# Substitutions in a minibinder against a DUF488 protein

The starting design was a three-helix, 67-residue minibinder set against a DUF488 domain-containing protein from Microbacteriaceae. All structures and binding outcomes here were model predictions, and experiments might show otherwise.

Target sequence: MGTIHFSTSGAGRVPADDTGTRRLATQRREELTGIMQLHVKHVYDEATDADGFRVLVDRLWPRGLSKERARVDLWAKEVAPSAELRRAVHHEGMSWPDFSARYRDELAADGGVARVRDEIAGHAVVTLLFASHDEEHNGAVVLQELLGASE

Starting design: QFDFDFDEFNEDGDREFLRSILEEFREEFGGPLDLRRVRERLRELYGDDDDYEEVFERVERFLRRNQ

Predicted complex (target, then binder):
Amino acid sequence: MGTIHFSTSGAGRVPADDTGTRRLATQRREELTGIMQLHVKHVYDEATDADGFRVLVDRLWPRGLSKERARVDLWAKEVAPSAELRRAVHHEGMSWPDFSARYRDELAADGGVARVRDEIAGHAVVTLLFASHDEEHNGAVVLQELLGASE
Amino acid sequence: QFDFDFDEFNEDGDREFLRSILEEFREEFGGPLDLRRVRERLRELYGDDDDYEEVFERVERFLRRNQ
Repeated sequence: MGTIHFSTSGAGRVPADDTGTRRLATQRREELTGIMQLHVKHVYDEATDADGFRVLVDRLWPRGLSKERARVDLWAKEVAPSAELRRAVHHEGMSWPDFSARYRDELAADGGVARVRDEIAGHAVVTLLFASHDEEHNGAVVLQELLGASE
Repeated sequence: QFDFDFDEFNEDGDREFLRSILEEFREEFGGPLDLRRVRERLRELYGDDDDYEEVFERVERFLRRNQ
């Protein structure tokens, strides 16, 4: 799906005379900060510099993983799926649509997505990390969608 | 012996894992940690995993040291 990029100052304006220099500076800044790539990756996969800013989306620290090996820059445990929701997935056979809807409700009630968005602002690459065994259906995938990236 | 727990058990995140699970249970239970409820909760989380007894033993040792 690719990176979302927004150019704000140069588009579709009649009184555009005022900012040749400003538009160039704004566009340069937005290309540096507005070209954010959001990735999702298993926390046990080897960390690399290509991961950029690494955000752990889990309430529990992964077993057997030291801080040095994890290289987590932000442990966003306040926005990870609640223990109750995780239990429902593991023991009640919750479907992915049900998990996704409930997790989105938890995020909306807490305002934590906005705080994460503030914490990751300015990073060209952000990688959301999960510890779940289900690599396709987990909280990091939902958070990726909410933060505005398609992958 | 147990006064070395986290320093001696600092193997690749065991200390961080134990700290995180105890904090989660303290928030969930809303009060002092009850070893029976901790054991039940761990069974719910790890019931399909051979690690259940090992995790509970580590949690129990930590709780005894920090009473």

Binder helix 1 lay along the target loop from Arg59 to Arg63. Helix 2 faced target Arg87 and His91, while Asp49 and Asp51 of helix 3 formed salt bridges with target Arg63. Each candidate was built on and compared with the reference, the best design so far. Residues belong to the binder unless marked as the target's.

## 1. Glu16→Asp and Glu44→Ser

Glu16 in helix 1 lay against target Trp61 and formed a salt bridge with target Lys67. Glu44 in helix 2 bridged to target Arg87 and touched target His91. The variant was predicted to bind about as well as the reference. Asp16 kept both neighbours without the bridge, and Ser44 only grazed the target, suggesting that neither ion pair was essential.

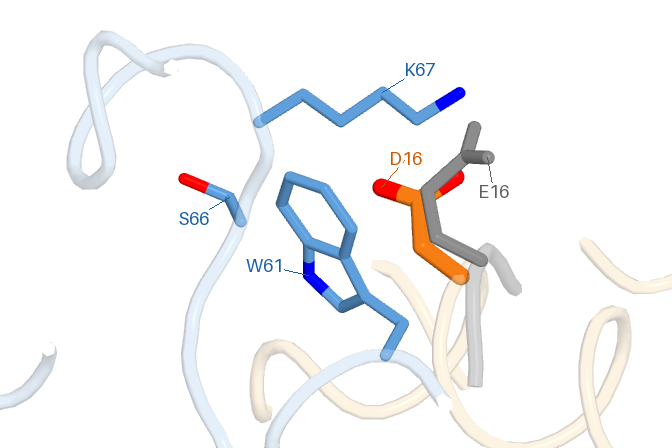
Glu16→Asp beside target Trp61, Ser66 and Lys67, with the old side chain gray, the new one orange and target residues blue. The close-ups each come from a single predicted structure, whose polar contacts are dashed; a bond that most other predictions lack is treated as absent in the text.

## 2. Ser20→Lys and Glu24→Phe

In helix 1, Ser20 nestled among target Leu60, Trp61 and Trp75, hydrogen-bonding to the target Trp61 backbone. Glu24 touched target Leu60 and paired with target Arg59. With these substitutions, the binder's predicted hold loosened. The variant could not be placed reliably. Lysine probably crowded the serine's site, although losing the acid may also have mattered.

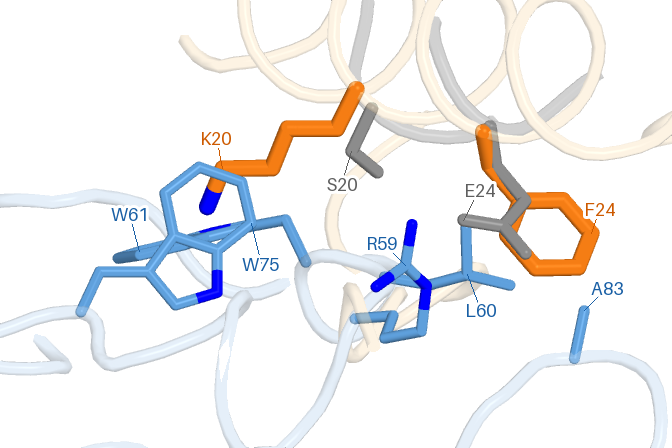
Ser20→Lys and Glu24→Phe laid onto the reference pose, with target Arg59, Leu60, Trp61 and Trp75.

## 3. Glu24→Ala and Glu44→Ile

Glu24 and Glu44 formed salt bridges with target Arg59 and Arg87, respectively. The modelled interaction was essentially unaffected by replacing both. Ala24 only brushed target Leu60, as Ile44 did target Arg87. Either the bridges contributed little here or the substitutions offset each other.

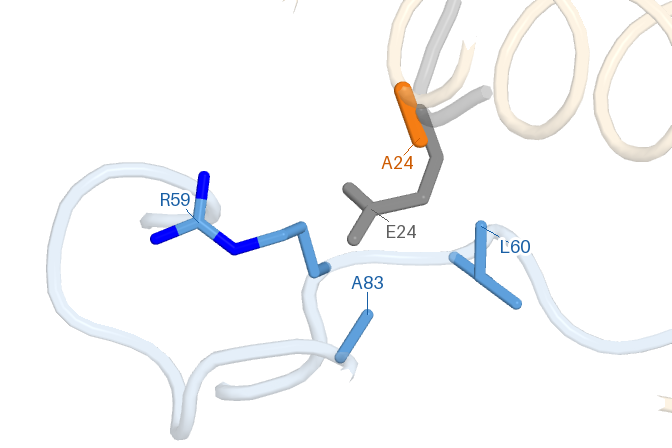
Glu24→Ala near target Arg59, Leu60 and Ala83.

## 4. Ser20→Gln and Ile21→Val

Ser20 bonded to the target Trp61 backbone, and its neighbour Ile21 rested on target Leu60. Following these substitutions, the target was expected to be bound less well than by the reference. No dependable pose emerged. As with lysine, a longer side chain at position 20 was the likely problem, though it was not isolated.

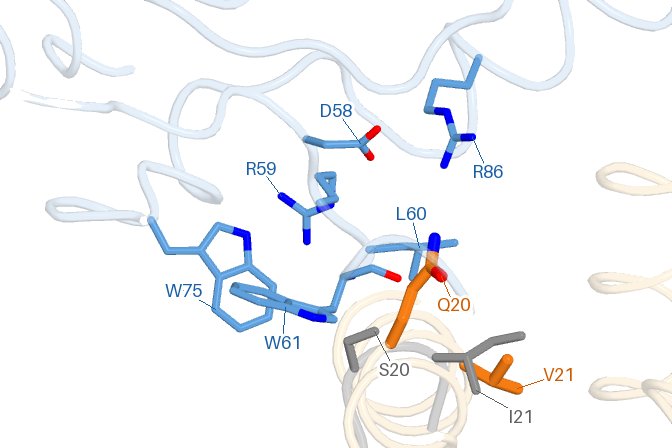
Ser20→Gln and Ile21→Val laid onto the reference pose, with target Arg59, Leu60, Trp61 and Trp75.

## 5. Glu16→Ile

Glu16 leaned on target Trp61 and Lys67, pairing with the lysine's charge. Isoleucine left predicted binding about where it was. Ile16 touched both residues, Phe17 reached target Trp61, and Glu28 reached target Ala83 and Arg87, while Glu44 lost its salt bridge. Position 16 apparently did not need a charge.

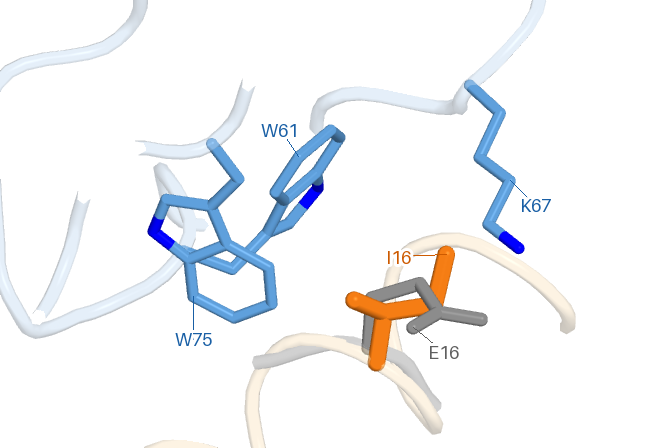
Glu16→Ile beside target Trp61, Lys67 and Trp75.

## 6. Leu22→Phe

Leu22 in helix 1 had no lasting contact with the target. Against the reference, phenylalanine won on predicted binding by a large margin, and this candidate became the reference. Phe22 also stayed off the target, but Leu45 now touched target Ala83, and Arg41 no longer sat near the like charge of target Arg87. The larger ring may have adjusted how the binder's helices packed together; the contacts alone did not explain so large a gain.

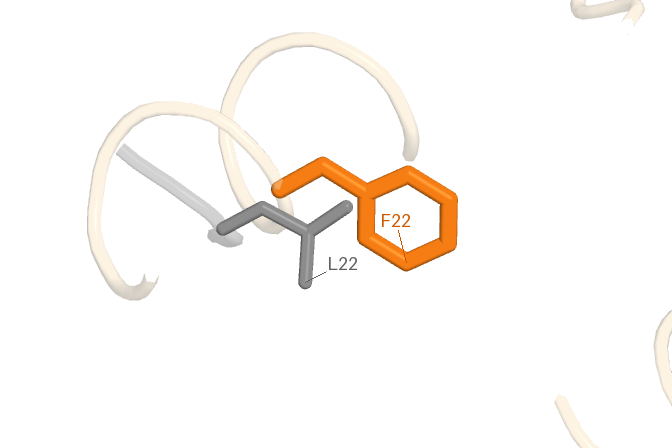
Leu22→Phe, with no target residue near enough to draw.

## 7. Leu45→Met and Glu54→Asp

Leu45 in helix 2 rested on target Ala83, and Glu54 in helix 3 grazed target Arg63. This variant was predicted to bind about as tightly as the reference. Met45 kept the alanine contact, Asp54 made no steady contact, and Asp51 gained a backbone hydrogen bond with target Arg63. Both substitutions preserved side-chain character, which probably limited their effect.

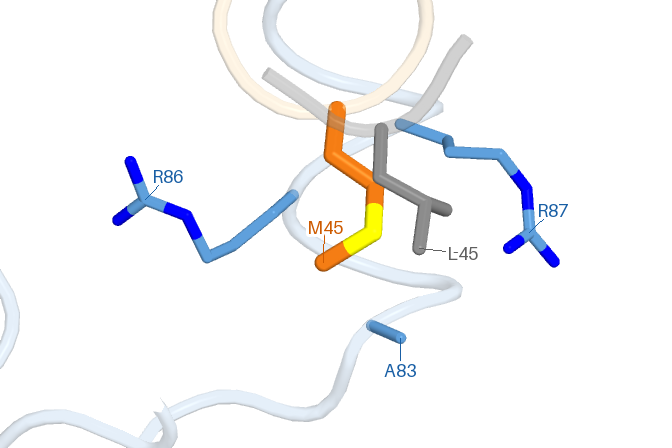
Leu45→Met near target Ala83, Arg86 and Arg87.

## 8. Glu24→Ala and Glu54→Asp

Glu24 paired with target Arg59 and touched target Leu60, while Glu54 scarcely reached target Arg63. With both replaced, the modelled hold on the target loosened. Asp54 gained a salt bridge with target Arg63, but Ala24 kept only a faint contact with target Leu60. Losing the partner for target Arg59 was the likelier cost, although candidate 3 had tolerated that in another background.

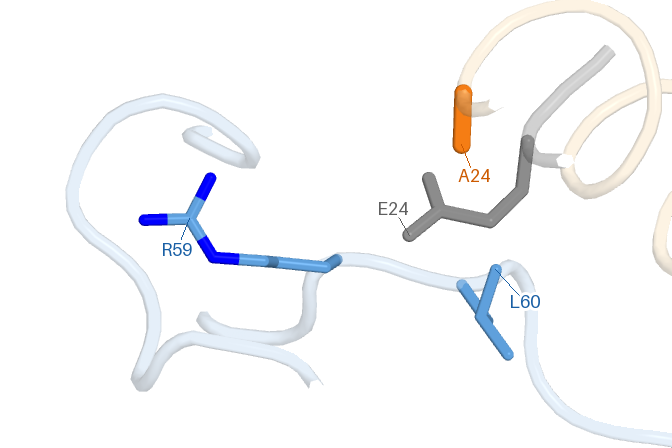
Glu24→Ala beside target Arg59 and Leu60.

## 9. Phe17→Leu, Glu24→Ala and Leu45→Met

Phe17 in helix 1 covered target Trp61, Pro62 and Arg63. Glu24 bridged to target Arg59, and Leu45 touched target Ala83. The predicted interaction suffered. Leu17 retained only target Arg63, Ala24 lost the bridge, and Gly13 lost its backbone hydrogen bond with target Leu65. These helix 1 losses apparently outweighed the new contacts of Met45 with target Leu60 and Arg86.

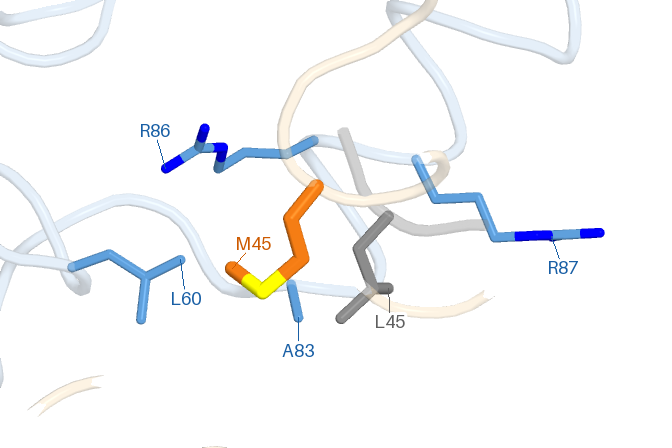
Leu45→Met among target Leu60, Ala83, Arg86 and Arg87.

## 10. Ser20→Val and Glu44→Gln

Ser20 was hydrogen-bonded to the target Trp61 backbone, and Glu44 lay against target Arg87. Following these substitutions, predicted binding was far worse, and the variant had no trustworthy pose. Position 44 had already accepted serine and isoleucine, so suspicion fell on Val20, which is branched and has no hydroxyl for that bond.

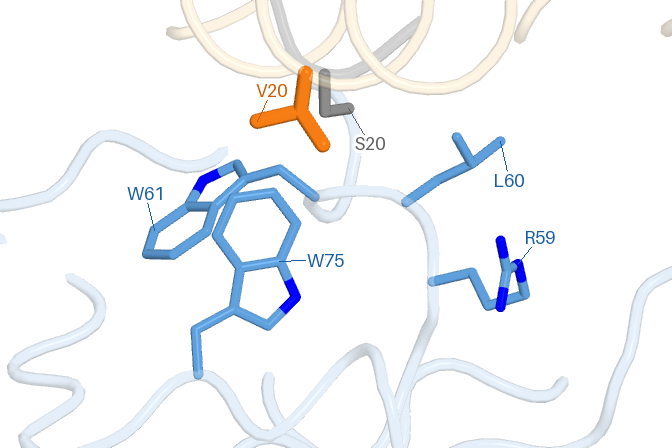
Ser20→Val laid onto the reference pose, with target Arg59, Leu60, Trp61 and Trp75.

## 11. Arg41→Phe and Leu45→Met

In helix 2, Arg41 had no steady target partner and Leu45 touched target Ala83. The two substitutions shifted computed binding favorably and were carried forward. Phe41 remained off the target. Met45 settled against target Leu60 and Arg86 and made a backbone hydrogen bond with target His90, while Glu24 added packing against target Arg59. Flexible methionine may have fitted better alongside Phe41, but neither could be credited alone.

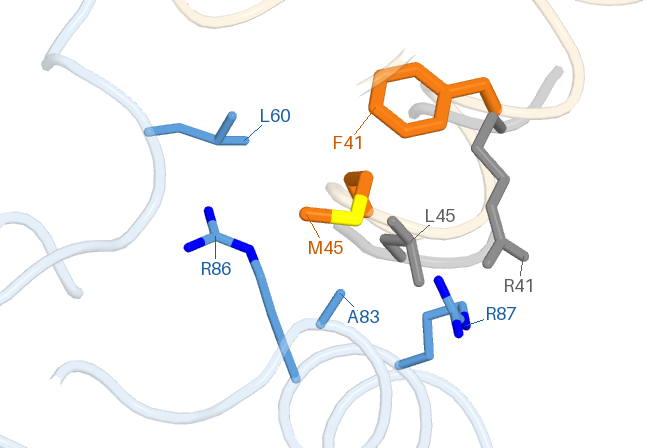
Leu45→Met and Arg41→Phe with target Leu60, Ala83, Arg86 and Arg87.

## 12. Glu44→Ile and Glu54→Asp

Glu44 leaned on target Arg87, and Glu54 now bridged to target Arg63. This candidate beat the reference on predicted binding and replaced it. Ile44 and Asp54 kept those contacts, and Glu28 gained a salt bridge with target Arg59. That added pairing may have helped, as may a nonpolar side chain along the stem of target Arg87. Neither substitution had brought a gain in earlier combinations.

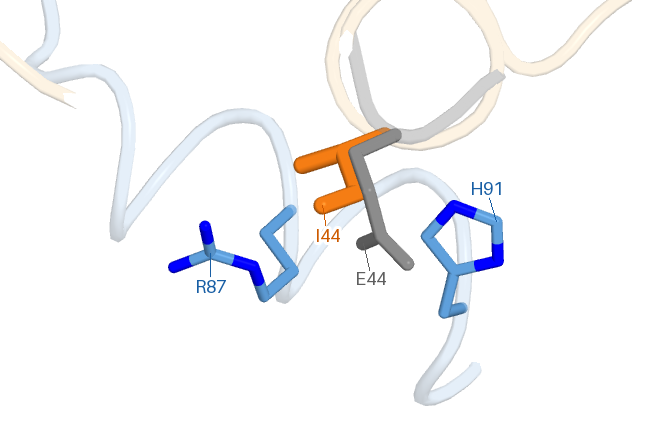
Glu44→Ile beside target Arg87 and His91.

## 13. Glu16→Asp and Arg58→Gln

Glu16 touched target Trp61 and Lys67, and Arg58 in helix 3 lay against target Arg63 despite their like charges. The variant was expected to bind less tightly than the reference. Asp16 kept its neighbours, but Gln58 hardly reached the target. Gly13 and Asp14 lost hydrogen bonds to target Leu65 and Gly64, and Phe17 left target Pro62. A looser fit along this loop probably outweighed any relief of repulsion.

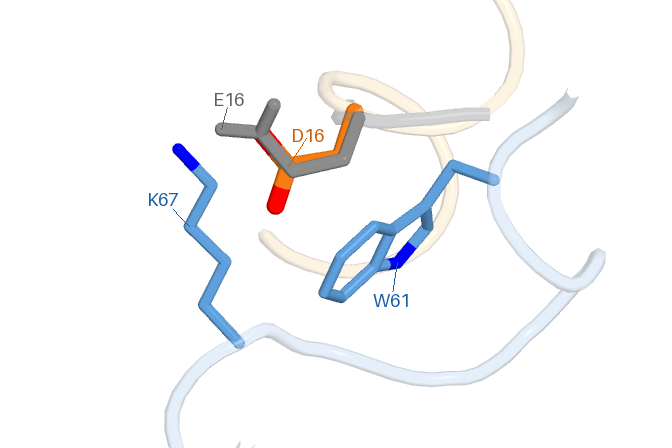
Glu16→Asp beside target Trp61 and Lys67.

## 14. Asp14→Glu, Phe17→Trp and Glu24→Ala

Along helix 1, Asp14 bonded to the target Gly64 backbone, Phe17 spanned target Trp61 to Arg63, and Glu24 paired with target Arg59. With all three replaced, the predicted hold was about unchanged. Trp17 kept the ring's contacts, and Glu14 bridged to target Arg63 as Asp51 ceased to. Ala24 still touched target Arg59, which gained Glu27 as a partner. Exchanging salt bridges seemingly balanced the losses.

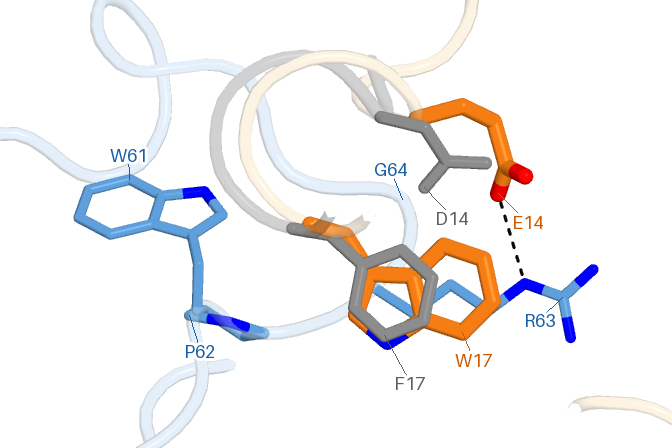
Phe17→Trp and Asp14→Glu along target Trp61, Pro62, Arg63 and Gly64.

## 15. Glu23→Asp and Arg43→Gln

Glu23 in helix 1 paired with target Lys77, and Arg43 in helix 2 brushed target His91. The substitutions left modelled binding roughly where it was. The shorter Asp23 lost the bridge, while Gln43 made a backbone hydrogen bond with target His91. Both effects were probably small, or they cancelled.

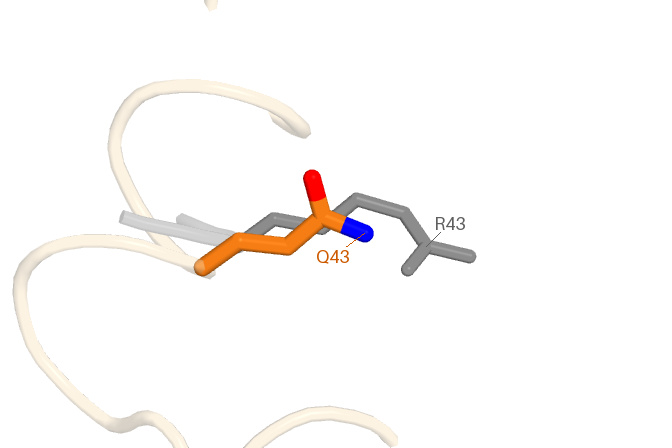
Arg43→Gln, with no target residue close enough to show.

## 16. Glu23→Arg and Asp51→Val

Glu23 bridged to target Lys77, while Asp51 bridged to target Arg63 and hydrogen-bonded to target His133. The candidate roughly tied with the reference on predicted binding. Arg23 put a like charge near target Lys77, Val51 only skimmed target Arg63, and Asp54 and Val55 stopped packing against that arginine. The contacts did not explain this tolerance.

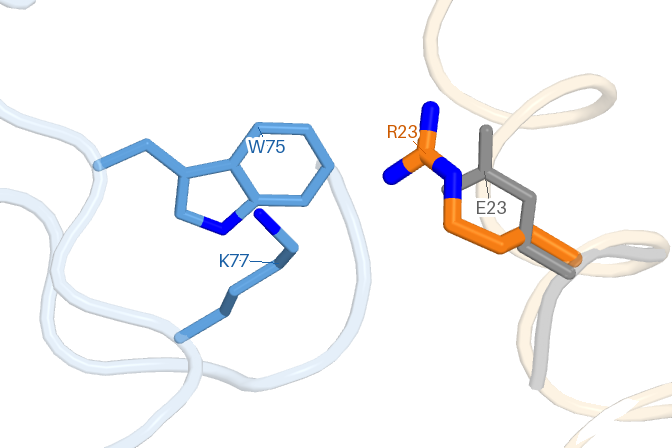
Glu23→Arg near target Trp75 and Lys77.

## 17. Ile21→Val, Glu24→Ala and Val55→Ala

Ile21 and Glu24 touched target Leu60, Glu24 also paired with target Arg59, and Val55 in helix 3 rested on target Arg63. The variant was predicted to bind more tightly and became the reference. Val21 kept its contact, Ala24 lay against target Arg59, and Ala55 grazed target Arg63. Glu27 and Glu28 gained bridges to target Arg59 and Arg86, respectively, and Ile44 gained a backbone hydrogen bond with target His90. The Gly13 bond and contacts with target Ala83 were lost. The smaller side chains may together have let nearby acids reach the arginines.

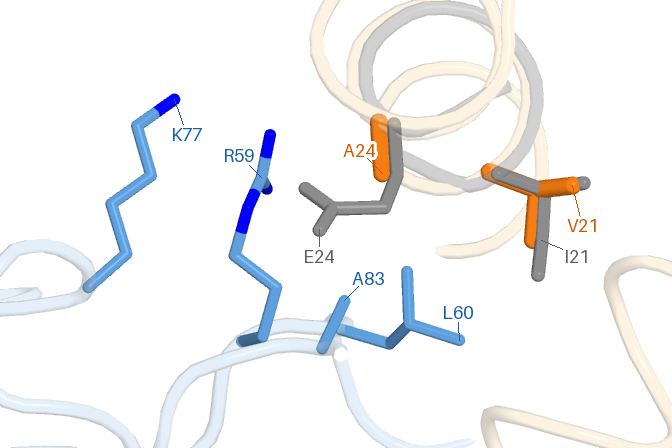
Glu24→Ala and Ile21→Val with target Arg59, Leu60, Lys77 and Ala83.

## 18. Asp14→Glu, Phe17→Leu and Asn66→Gln

Asp14 bonded to target Gly64, Phe17 touched target Trp61 and Arg63, and Asn66 in helix 3 had no steady target partner. Following these substitutions, the target was expected to be bound about as well as before, so the reference stayed. Leu17 kept both contacts, while Glu14 and Gln66 made no lasting ones. Glu28 and Ile44 reached target Ala83, perhaps offsetting losses that included the Glu28 bridge to target Arg86.

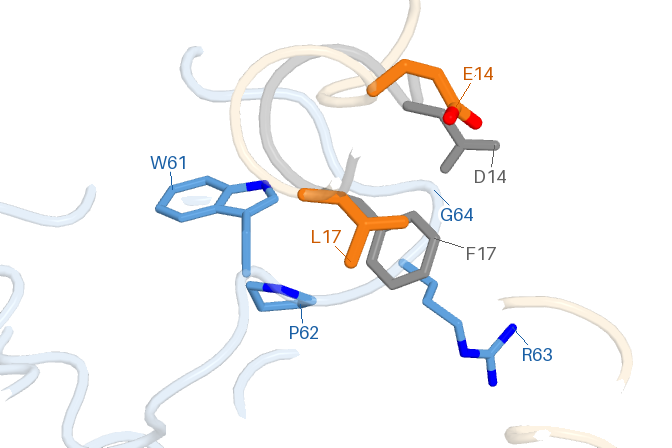
Phe17→Leu and Asp14→Glu along target Trp61, Pro62, Arg63 and Gly64.

## The final design and what the target favored

Candidate 17 was the overall best, with predicted binding far better than the start and a confidently modelled interface. It carried Ile21→Val, Leu22→Phe, Glu24→Ala, Arg41→Phe, Glu44→Ile, Leu45→Met, Glu54→Asp and Val55→Ala.

Final design: QFDFDFDEFNEDGDREFLRSVFEAFREEFGGPLDLRRVREFLRIMYGDDDDYEDAFERVERFLRRNQ

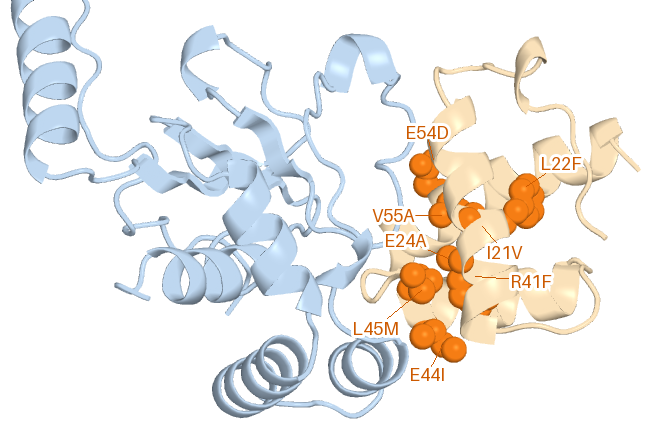
The final complex, with the target pale blue, the binder pale orange and side chains changed from the start as orange spheres.

The predictions favored a close fit between helix 1 and the target loop from Arg59 to Gly64, centred on a small, hydrogen-bonding serine at position 20. Nonpolar side chains at 17 and 21 covered target Trp61 and Leu60, and Ile44 and Met45 extended the packing to target Arg87 and Arg86. Away from the interface, Phe22 gave the only gain traced to a single substitution.

The favored designs also met the target's arginines with acids: Glu27 and Glu28 for target Arg59, and Asp51 and Asp54 for target Arg63. Alanine at 24 was tolerated only in designs with Ile44, most of which also had another acid on target Arg59. The acids at 16, 23 and 51 appeared replaceable.

The predictions argued most consistently against enlarging Ser20. Every candidate with lysine, glutamine or valine there fared worse and lacked a reliable pose, although each also carried a second substitution.